# A helical minibinder against a DUF4440 domain-containing protein

The starting design was a 93-residue helical minibinder that laid its third helix across a loop-rich surface of the target, a DUF4440 domain-containing protein from Alphaproteobacteria. Nothing was measured at the bench; all structures and effects on binding were computed.

Target sequence: MSLSQPAELPRTFAVLWGARDALGLSQLFVEDGELLSLTGGAAQGRAAIAELMAGEFAGAFQRARLVTGRTRLRPIGSAVTVLMQRFVLSGLVDEAGQDAGRIGAVLCATLERLGPEDWQIVTAQFVVES

Starting binder sequence: MQDELRKLLDEAQKEFERIDNSGDSAEEKARKATALGRDLKRQYFAIRREGDAKDPNPTQDTGNKLFLILIRYINIQSKIITLLEEAGVAIAQ

Structure prediction before any mutation:
């Protein structure tokens, strides 16, 4: 799975995330891509990224919702784009089912163009927006 | 460490609600909320430092749970800040 352009990443990410599709999310990355997650996990490679995200969907994000906010794109030449995507993360519940609250988060993704309509994430990090 | 943090946050939430719902003056609410926020911060990070030192390589399950606990902490502190802002407006009027 690849993105035809960087601007597709926010919706595609949110749809796959909402579907708990850890494998699909990992396939947005290049084979040796890297992710730093909100829960403090670090993964290198598609397999590790899928495992990390699946564990989050089974744990902290079990009932969470990711709502898209503002998108900023910064092209660097024709082959690289940095994307800053704001999300609101809600529906965070603890093991007893009690509401832990909601937070803002920013996904900072660096995408590389691998072909005319083939963009993939090289690195991404989530940060809590305070 | 997790149970200790959860107990701390439960108690802080109850105290916040007591302050917020009280008949105290805006100035007294501000004083109490300031003390609550300060004491909560001190205790939260004291517990975290001790627990993190005992478990420097936590499992993903532990990381997930500690993340949810952190979000609760942030949300309580945000409520305290909101109360302080409201009290500041009332005092200035």
């Amino acid at each position: 799975m690849s993105l035809s352009q960087p601007a597709e990443l926010p919706r595609t990410f949110a749809v796959l995330w909402g579907a708990r599709d850890a494998l699909g999310l990992s396939q947005l990355f290049v084979e040796d891509g890297e992710l730093l997650s909100l829960t403090g996990g670090a993964a290198q490679g598609r397999a590790a990224i899928a495992e990390l995200m699946a564990g989050e969907f089974a744990g902290a994000f079990q009932r969470a919702r990711l709502v898209t906010g503002r998108t900023r794109l910064r092209p660097i030449g024709s082959a690289v784009t940095v994307l800053m995507q704001r999300f609101v993360l809600s529906g965070l519940v603890d093991e007893a089912g009690q509401d832990a609250g909601r937070i803002g988060a920013v996904l900072c993704a660096t995408l590389e163009r691998l072909g005319p309509e083939d963009w993939q994430i090289v690195t991404a990090q989530f940060v809590v927006e305070s | 460490m997790q149970d200790e943090l959860r107990k701390l946050l439960d108690e802080a939430q109850k105290e916040f609600e007591r302050i917020d719902n009280s008949g105290d003056s805006a100035e007294e609410k501000a004083r109490k909320a300031t003390a609550l926020g300060r004491d909560l911060k001190r205790q939260y990070f004291a517990i975290r430092r001790e627990g993190d030192a005992k478990d420097p390589n936590p499992t993903q399950d532990t990381g997930n749970k500690l993340f949810l606990i952190l979000i609760r902490y942030i949300n309580i502190q945000s409520k305290i800040i909101t109360l302080l802002e409201e009290a500041g407006v009332a005092i200035a009027q």

In the middle of helix 3, the binder's Phe67, Leu68 and Ile71 gathered around target Leu92, and its Arg72 rested on target Ala100. On either side, binder Gln60, Asn64 and Asn75 hydrogen-bonded to the target backbone at Leu52, Gly55 and Ala100, respectively. Binder Lys65 formed a salt bridge with target Glu95, as did Arg6 from binder helix 1.

Each design was built on and compared with the template, meaning the best design up to that point.

## The middle of helix 3 and its flanks

Leu68→Lys + Ile71→Glu made predicted affinity fall sharply. In the template, both binder residues lay against target Leu92 and Ala100, with Leu68 also reaching target Ala60 and Ile71 target Ile103. The variant could not be placed reliably on the target. Burying charged groups on this nonpolar patch probably cost too much, although the two effects could not be separated.

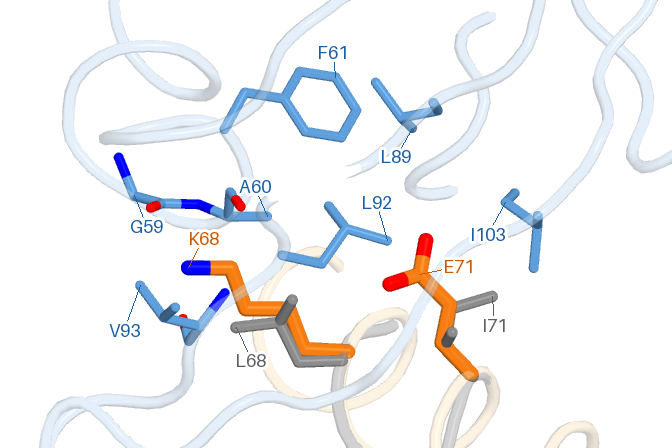
Leu68→Lys + Ile71→Glu, overlaid on the template's pose near target Ala60, Leu92 and Ile103, with old side chains gray, new ones orange and target residues blue. Dashes in these pictures mark polar contacts in a single prediction; some don't hold up in repeat predictions, and the text doesn't count them.

With Lys65→Tyr + Leu68→Tyr, predicted affinity decreased greatly, and the binding mode became uncertain. Tyrosine could not supply the charge that binder Lys65 had paired with target Glu95. At binder position 68, a large ring with a polar tip may also have fitted poorly between target Ala60 and Leu92.

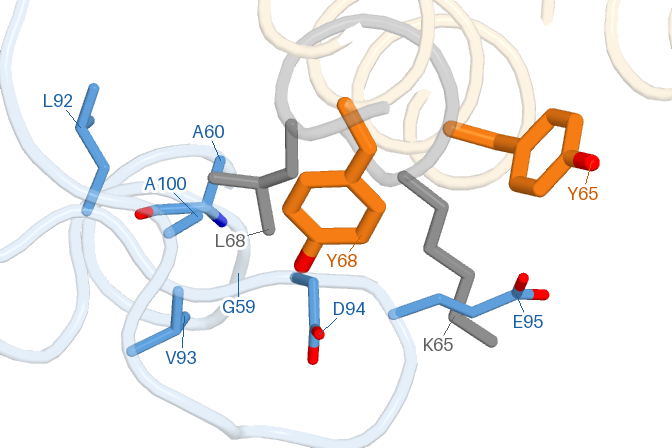
Lys65→Tyr + Leu68→Tyr beside target Ala60, Leu92 and Glu95.

Leu68→Val + Arg72→Asn also brought a large fall in predicted affinity. Both original side chains had touched target Ala100, and both replacements were shorter. They may have left that loop poorly covered, but there was no dependable model of the complex to confirm it.

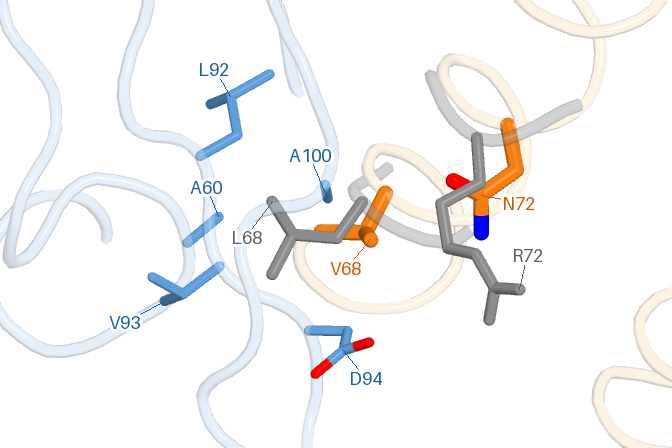
Leu68→Val + Arg72→Asn near target Ala60, Leu92 and Ala100.

For Gly63→Tyr + Asn64→Phe + Asn75→Gln, predicted affinity fell steeply, and no clear binding arrangement emerged. The two binder asparagines had bonded to the backbone of target Gly55 and Ala100. A phenylalanine side chain cannot make such a bond, and glutamine holds its amide farther out. The adjacent new rings may also have crowded the target around Thr39 and Ala60.

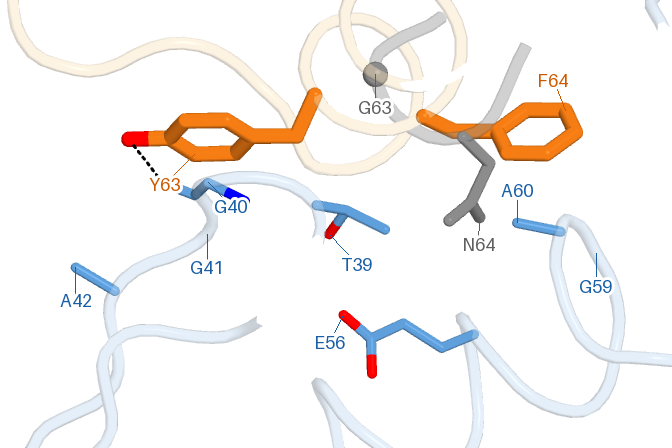
Gly63→Tyr + Asn64→Phe with target Thr39, Gly40, Gly59 and Ala60.

Leu68→Ile alone left predicted affinity essentially unchanged, so the starting design remained the template. Isoleucine kept the contacts with target Ala60 and Leu92 and exchanged Ala100 for Asp94. An aliphatic side chain of the same size apparently served equally well despite its different branching.

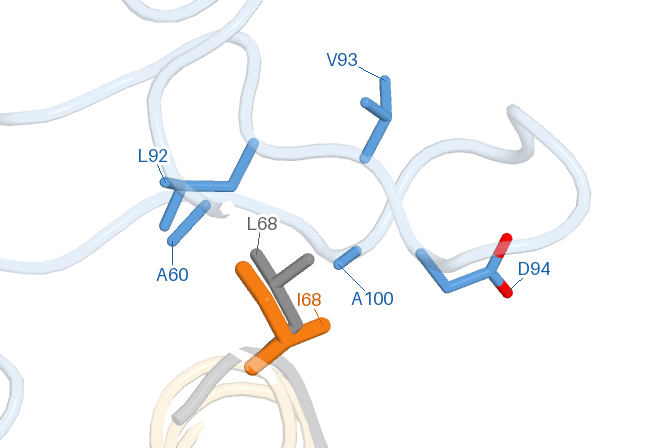
Leu68→Ile among target Ala60, Leu92, Asp94 and Ala100.

Ile71→Ala increased predicted affinity, and this design became the template. Alanine only grazed target Leu92, Ala100 and Ile103, where isoleucine had made fuller contact. However, binder Phe67 now reached target Ile103, and binder Leu68 reached target Val93. Removing bulk at one position seems to have let the neighboring side chains settle more closely against the target.

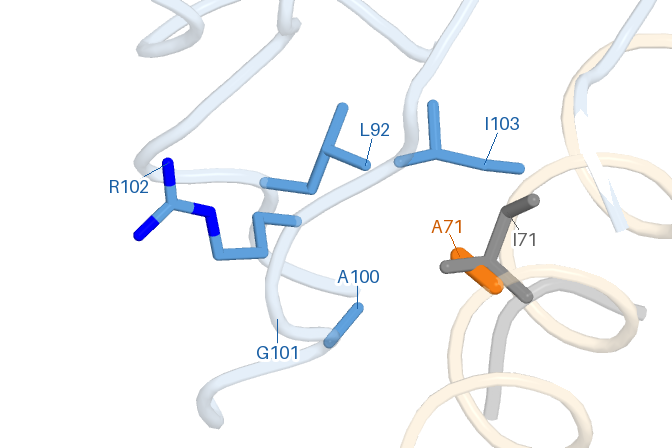
Ile71→Ala facing target Leu92, Ala100 and Ile103.

## The polar contacts of helix 3 and the core between them

After Gln60→His + Gly63→Asn + Asn64→His, predicted affinity decreased markedly. Binder His60 lost glutamine's hydrogen bond to target Leu52 and its contact with Gly55. Binder His64 bonded to the backbone of target Ala60 instead of Gly55 and lay against Thr39, Glu56 and Ala60. Binder Asn63, like glycine before it, hardly reached target Thr39. The new contacts apparently did not make up for the lost hold on the target helix.

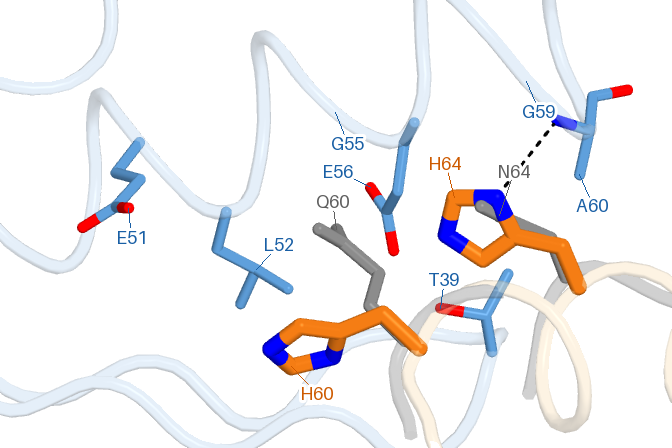
Gln60→His + Asn64→His near target Leu52, Gly55, Glu56 and Ala60.

Thr34→Val + Gln60→Ala caused predicted affinity to fall. Binder position 34, on helix 2, had no lasting contact with the target in either form. Alanine at 60 gave up the contacts with target Leu52 and Gly55, and binder Asn64 also lost its bond to Gly55. This suggested that Gln60 helped steady its neighbor one turn along, although an effect of Val34 on the fold could not be excluded.

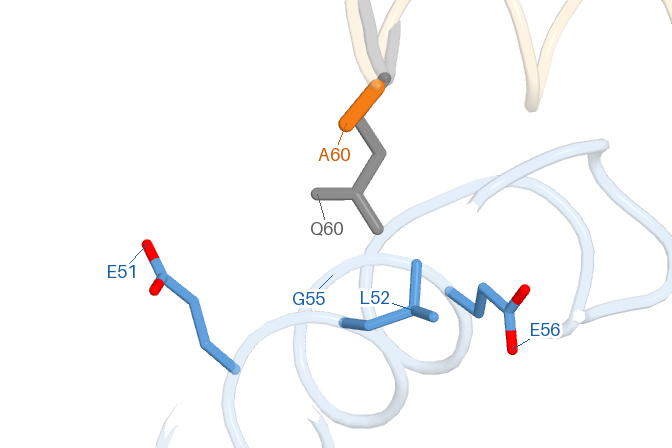
Gln60→Ala opposite target Glu51, Leu52, Gly55 and Glu56.

The design carrying Phe67→Ala + Asn75→Arg showed a large decrease in predicted affinity and could not be docked with confidence. In the template, binder Phe67 spanned target Leu38, Thr39, Phe61, Leu92 and Ile103, a space that a methyl group could hardly fill. Binder Asn75 had bonded to the backbone of target Ala100 and Arg102, a fit that the much longer arginine was unlikely to reproduce. Either loss could have dominated.

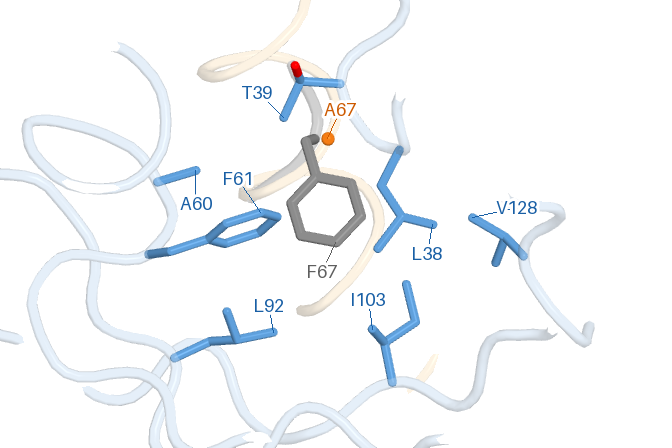
Phe67→Ala, overlaid on the template's pose among target Leu38, Thr39, Phe61, Leu92 and Ile103.

With Ala71→Ile + Gly88→Ala, predicted affinity decreased. The restored isoleucine again pressed against target Leu92 and Ile103, while binder position 88, in a loop, stayed out of the interface. Together with the earlier single substitution at 71, this pointed to a preference for alanine there, even though isoleucine made more direct contact.

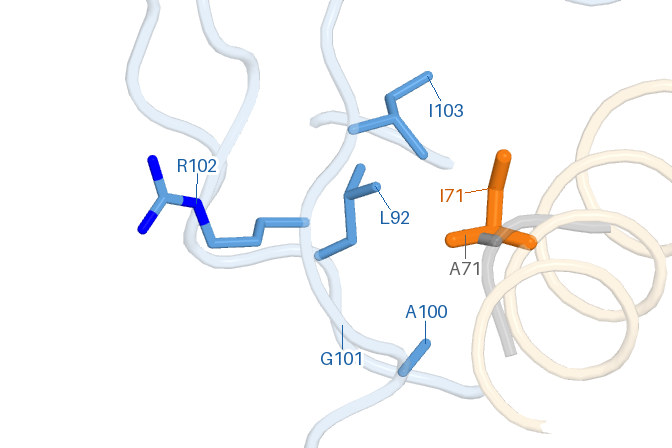
Ala71→Ile beside target Leu92, Ala100 and Ile103.

Lys14→Ala + Gly63→Arg + Leu68→Ile produced a rise in predicted affinity, and all three substitutions entered the template. Where glycine had only skimmed target Thr39, binder Arg63 lay along Thr39, Gly40 and Gly41. Binder Ile68 added a contact with target Asp94, and binder Phe67 gained one with target Val128. Position 14 on helix 1 engaged no target residue. Arg63 was a plausible contributor, since glycines leave an open surface for a long side chain and Leu68→Ile had earlier been neutral, but no design isolated it.

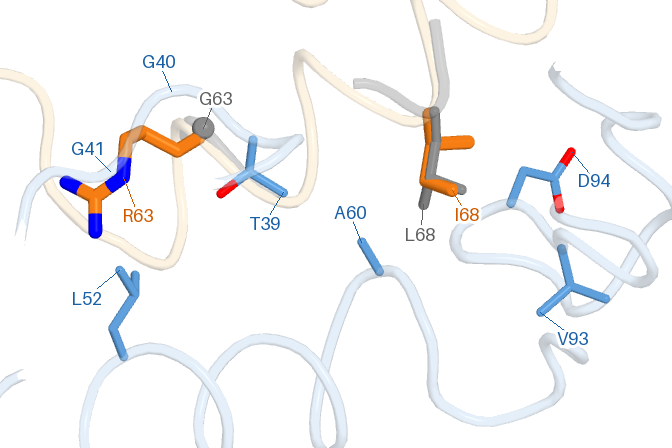
Gly63→Arg + Leu68→Ile with target Thr39, Gly40, Gly41, Val93 and Asp94.

Under Gln60→Tyr + Ile68→Val + Ala71→Ile, predicted affinity fell far below the template's, leaving no trustworthy placement. The design removed the amide that had bonded to target Leu52, shortened the side chain lying on target Ala60 and Leu92 through Asp94, and restored bulk beside target Ile103. Each position had featured in an earlier decrease, so the penalties may have accumulated.

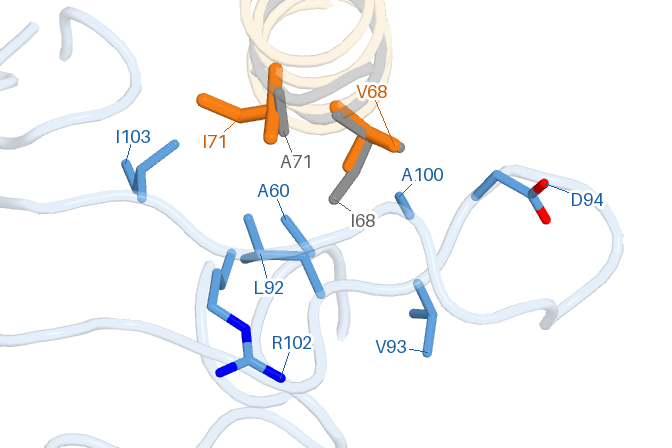
Ile68→Val + Ala71→Ile near target Ala60, Leu92, Val93 and Ile103.

Asn64→Ile + Asn75→Leu decreased predicted affinity severely, and the binder's position on the target was unresolved. In this template, binder Asn64 bonded to the backbone of target Gly55 and touched Gly59 and Ala60, while binder Asn75 rested on target Gly101. Hydrocarbon side chains of similar size probably suited these sites poorly because they would cover polar backbone without offering it a hydrogen bond.

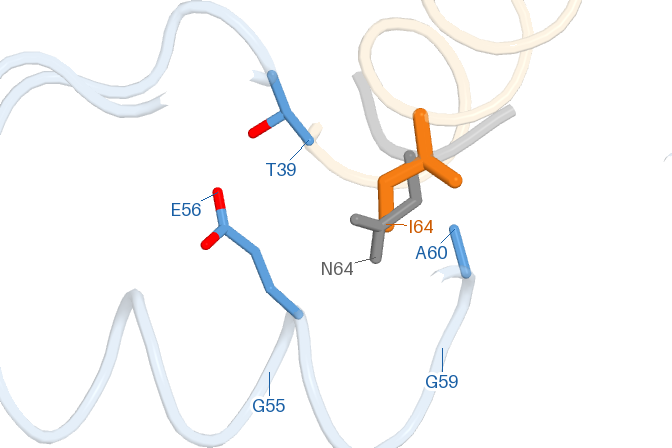
Asn64→Ile next to target Gly55, Gly59 and Ala60.

Arg6→Gln + Phe67→Glu led to another steep fall in predicted affinity, with no convincing complex. Glutamine lacked the charge for binder Arg6's salt bridge to target Glu95. Glutamate at 67 would have put a carboxylate among target Leu38, Phe61, Leu89, Leu92, Ile103 and Val128. On chemical grounds that seemed the heavier penalty, though neither substitution was tried alone.

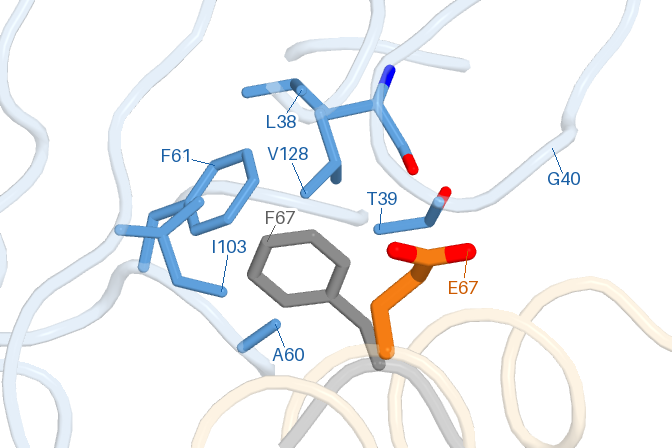
Phe67→Glu, overlaid on the template's pose beside target Leu38, Phe61, Ile103 and Val128.

## Position 68 and the scaffold around the interface

With Arg31→Glu + Ile81→Glu, predicted affinity rose, and the pair was carried forward. Neither binder position, 31 on helix 2 or 81 on helix 3, held a stable target contact before or after, and binder Phe67 lost its contact with target Val128. The contacts did not explain the gain.

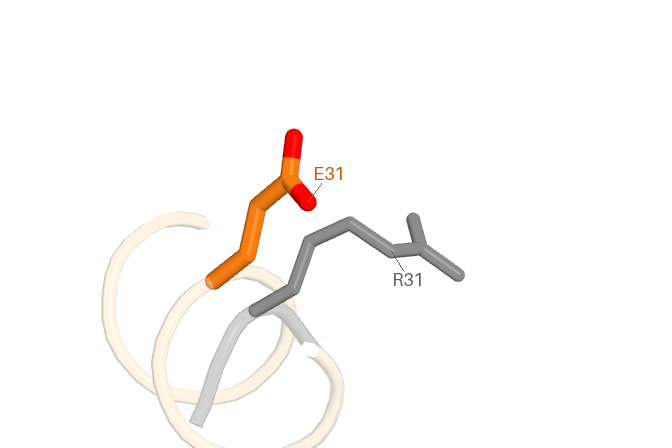
Arg31→Glu, with no target residue near enough to be drawn.

Ile68→Phe on its own decreased predicted affinity. The ring met the same target residues as isoleucine: Ala60, Leu92, Val93 and Asp94. Elsewhere, binder Phe67 regained target Val128 and binder Arg72 reached target Gln98, but the binder's Arg6 and Lys65 both lost their salt bridges to target Glu95. The larger side chain may have shifted the binder relative to that loop, costing more in charge pairing than it returned in packing.

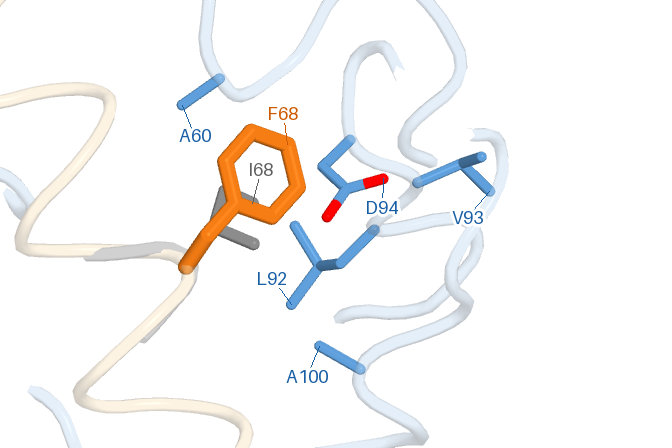
Ile68→Phe against target Ala60, Leu92, Val93 and Asp94.

For Arg18→Glu + Gln43→Arg, predicted affinity held about level, and the template was kept. These binder positions, on helices 1 and 2, made no persistent contact with the target in either design, which was consistent with the lack of effect.

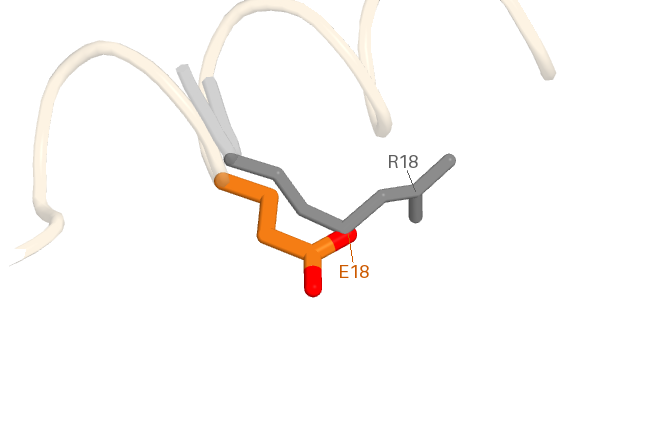
Arg18→Glu, with no target residue within drawing range.

## The interface as a whole

The best design overall carried Lys14→Ala + Arg31→Glu + Gly63→Arg + Leu68→Ile + Ile71→Ala + Ile81→Glu. Its predicted affinity had risen far above that of the starting design, and its interface was modelled with confidence.

Final binder sequence: MQDELRKLLDEAQAEFERIDNSGDSAEEKAEKATALGRDLKRQYFAIRREGDAKDPNPTQDTRNKLFIILARYINIQSKIETLLEEAGVAIAQ

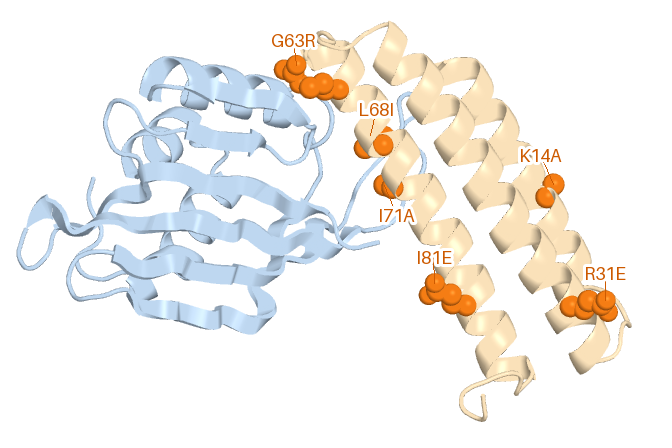
The whole final complex, with the target pale blue, the binder pale orange and side chains that differ from the start shown as orange spheres.

In this complex, binder Gln60 hydrogen-bonded to target Thr39 while still touching Gly55, and binder Asn75 bonded to the backbone of target Arg102. Binder Leu70 met target Val128, and binder Ile74 met target Ile103 and Ser130.

For this target, the predictions favored a helix with a nonpolar center of graded size: phenylalanine at binder position 67 for the pocket around target Phe61 and Leu92, isoleucine or leucine at 68, and a small alanine at 71. Around that center, they favored the binder amides Gln60, Asn64 and Asn75 as hydrogen-bond partners, mostly for target backbone, and positive charges at binder positions 6 and 65 opposite target Glu95. Arginine at 63, along target Thr39 to Gly41, belonged to a favored combination, as did the glutamates at 31 and 81 outside the interface.

The preferences at 68 and 71 were the best supported, because the others came only from grouped substitutions. The predictions disfavored designs that put charge in the nonpolar center, placed an aromatic ring at 68, added bulk at 71, or gave up Phe67, the flanking amides or the salt bridges to target Glu95.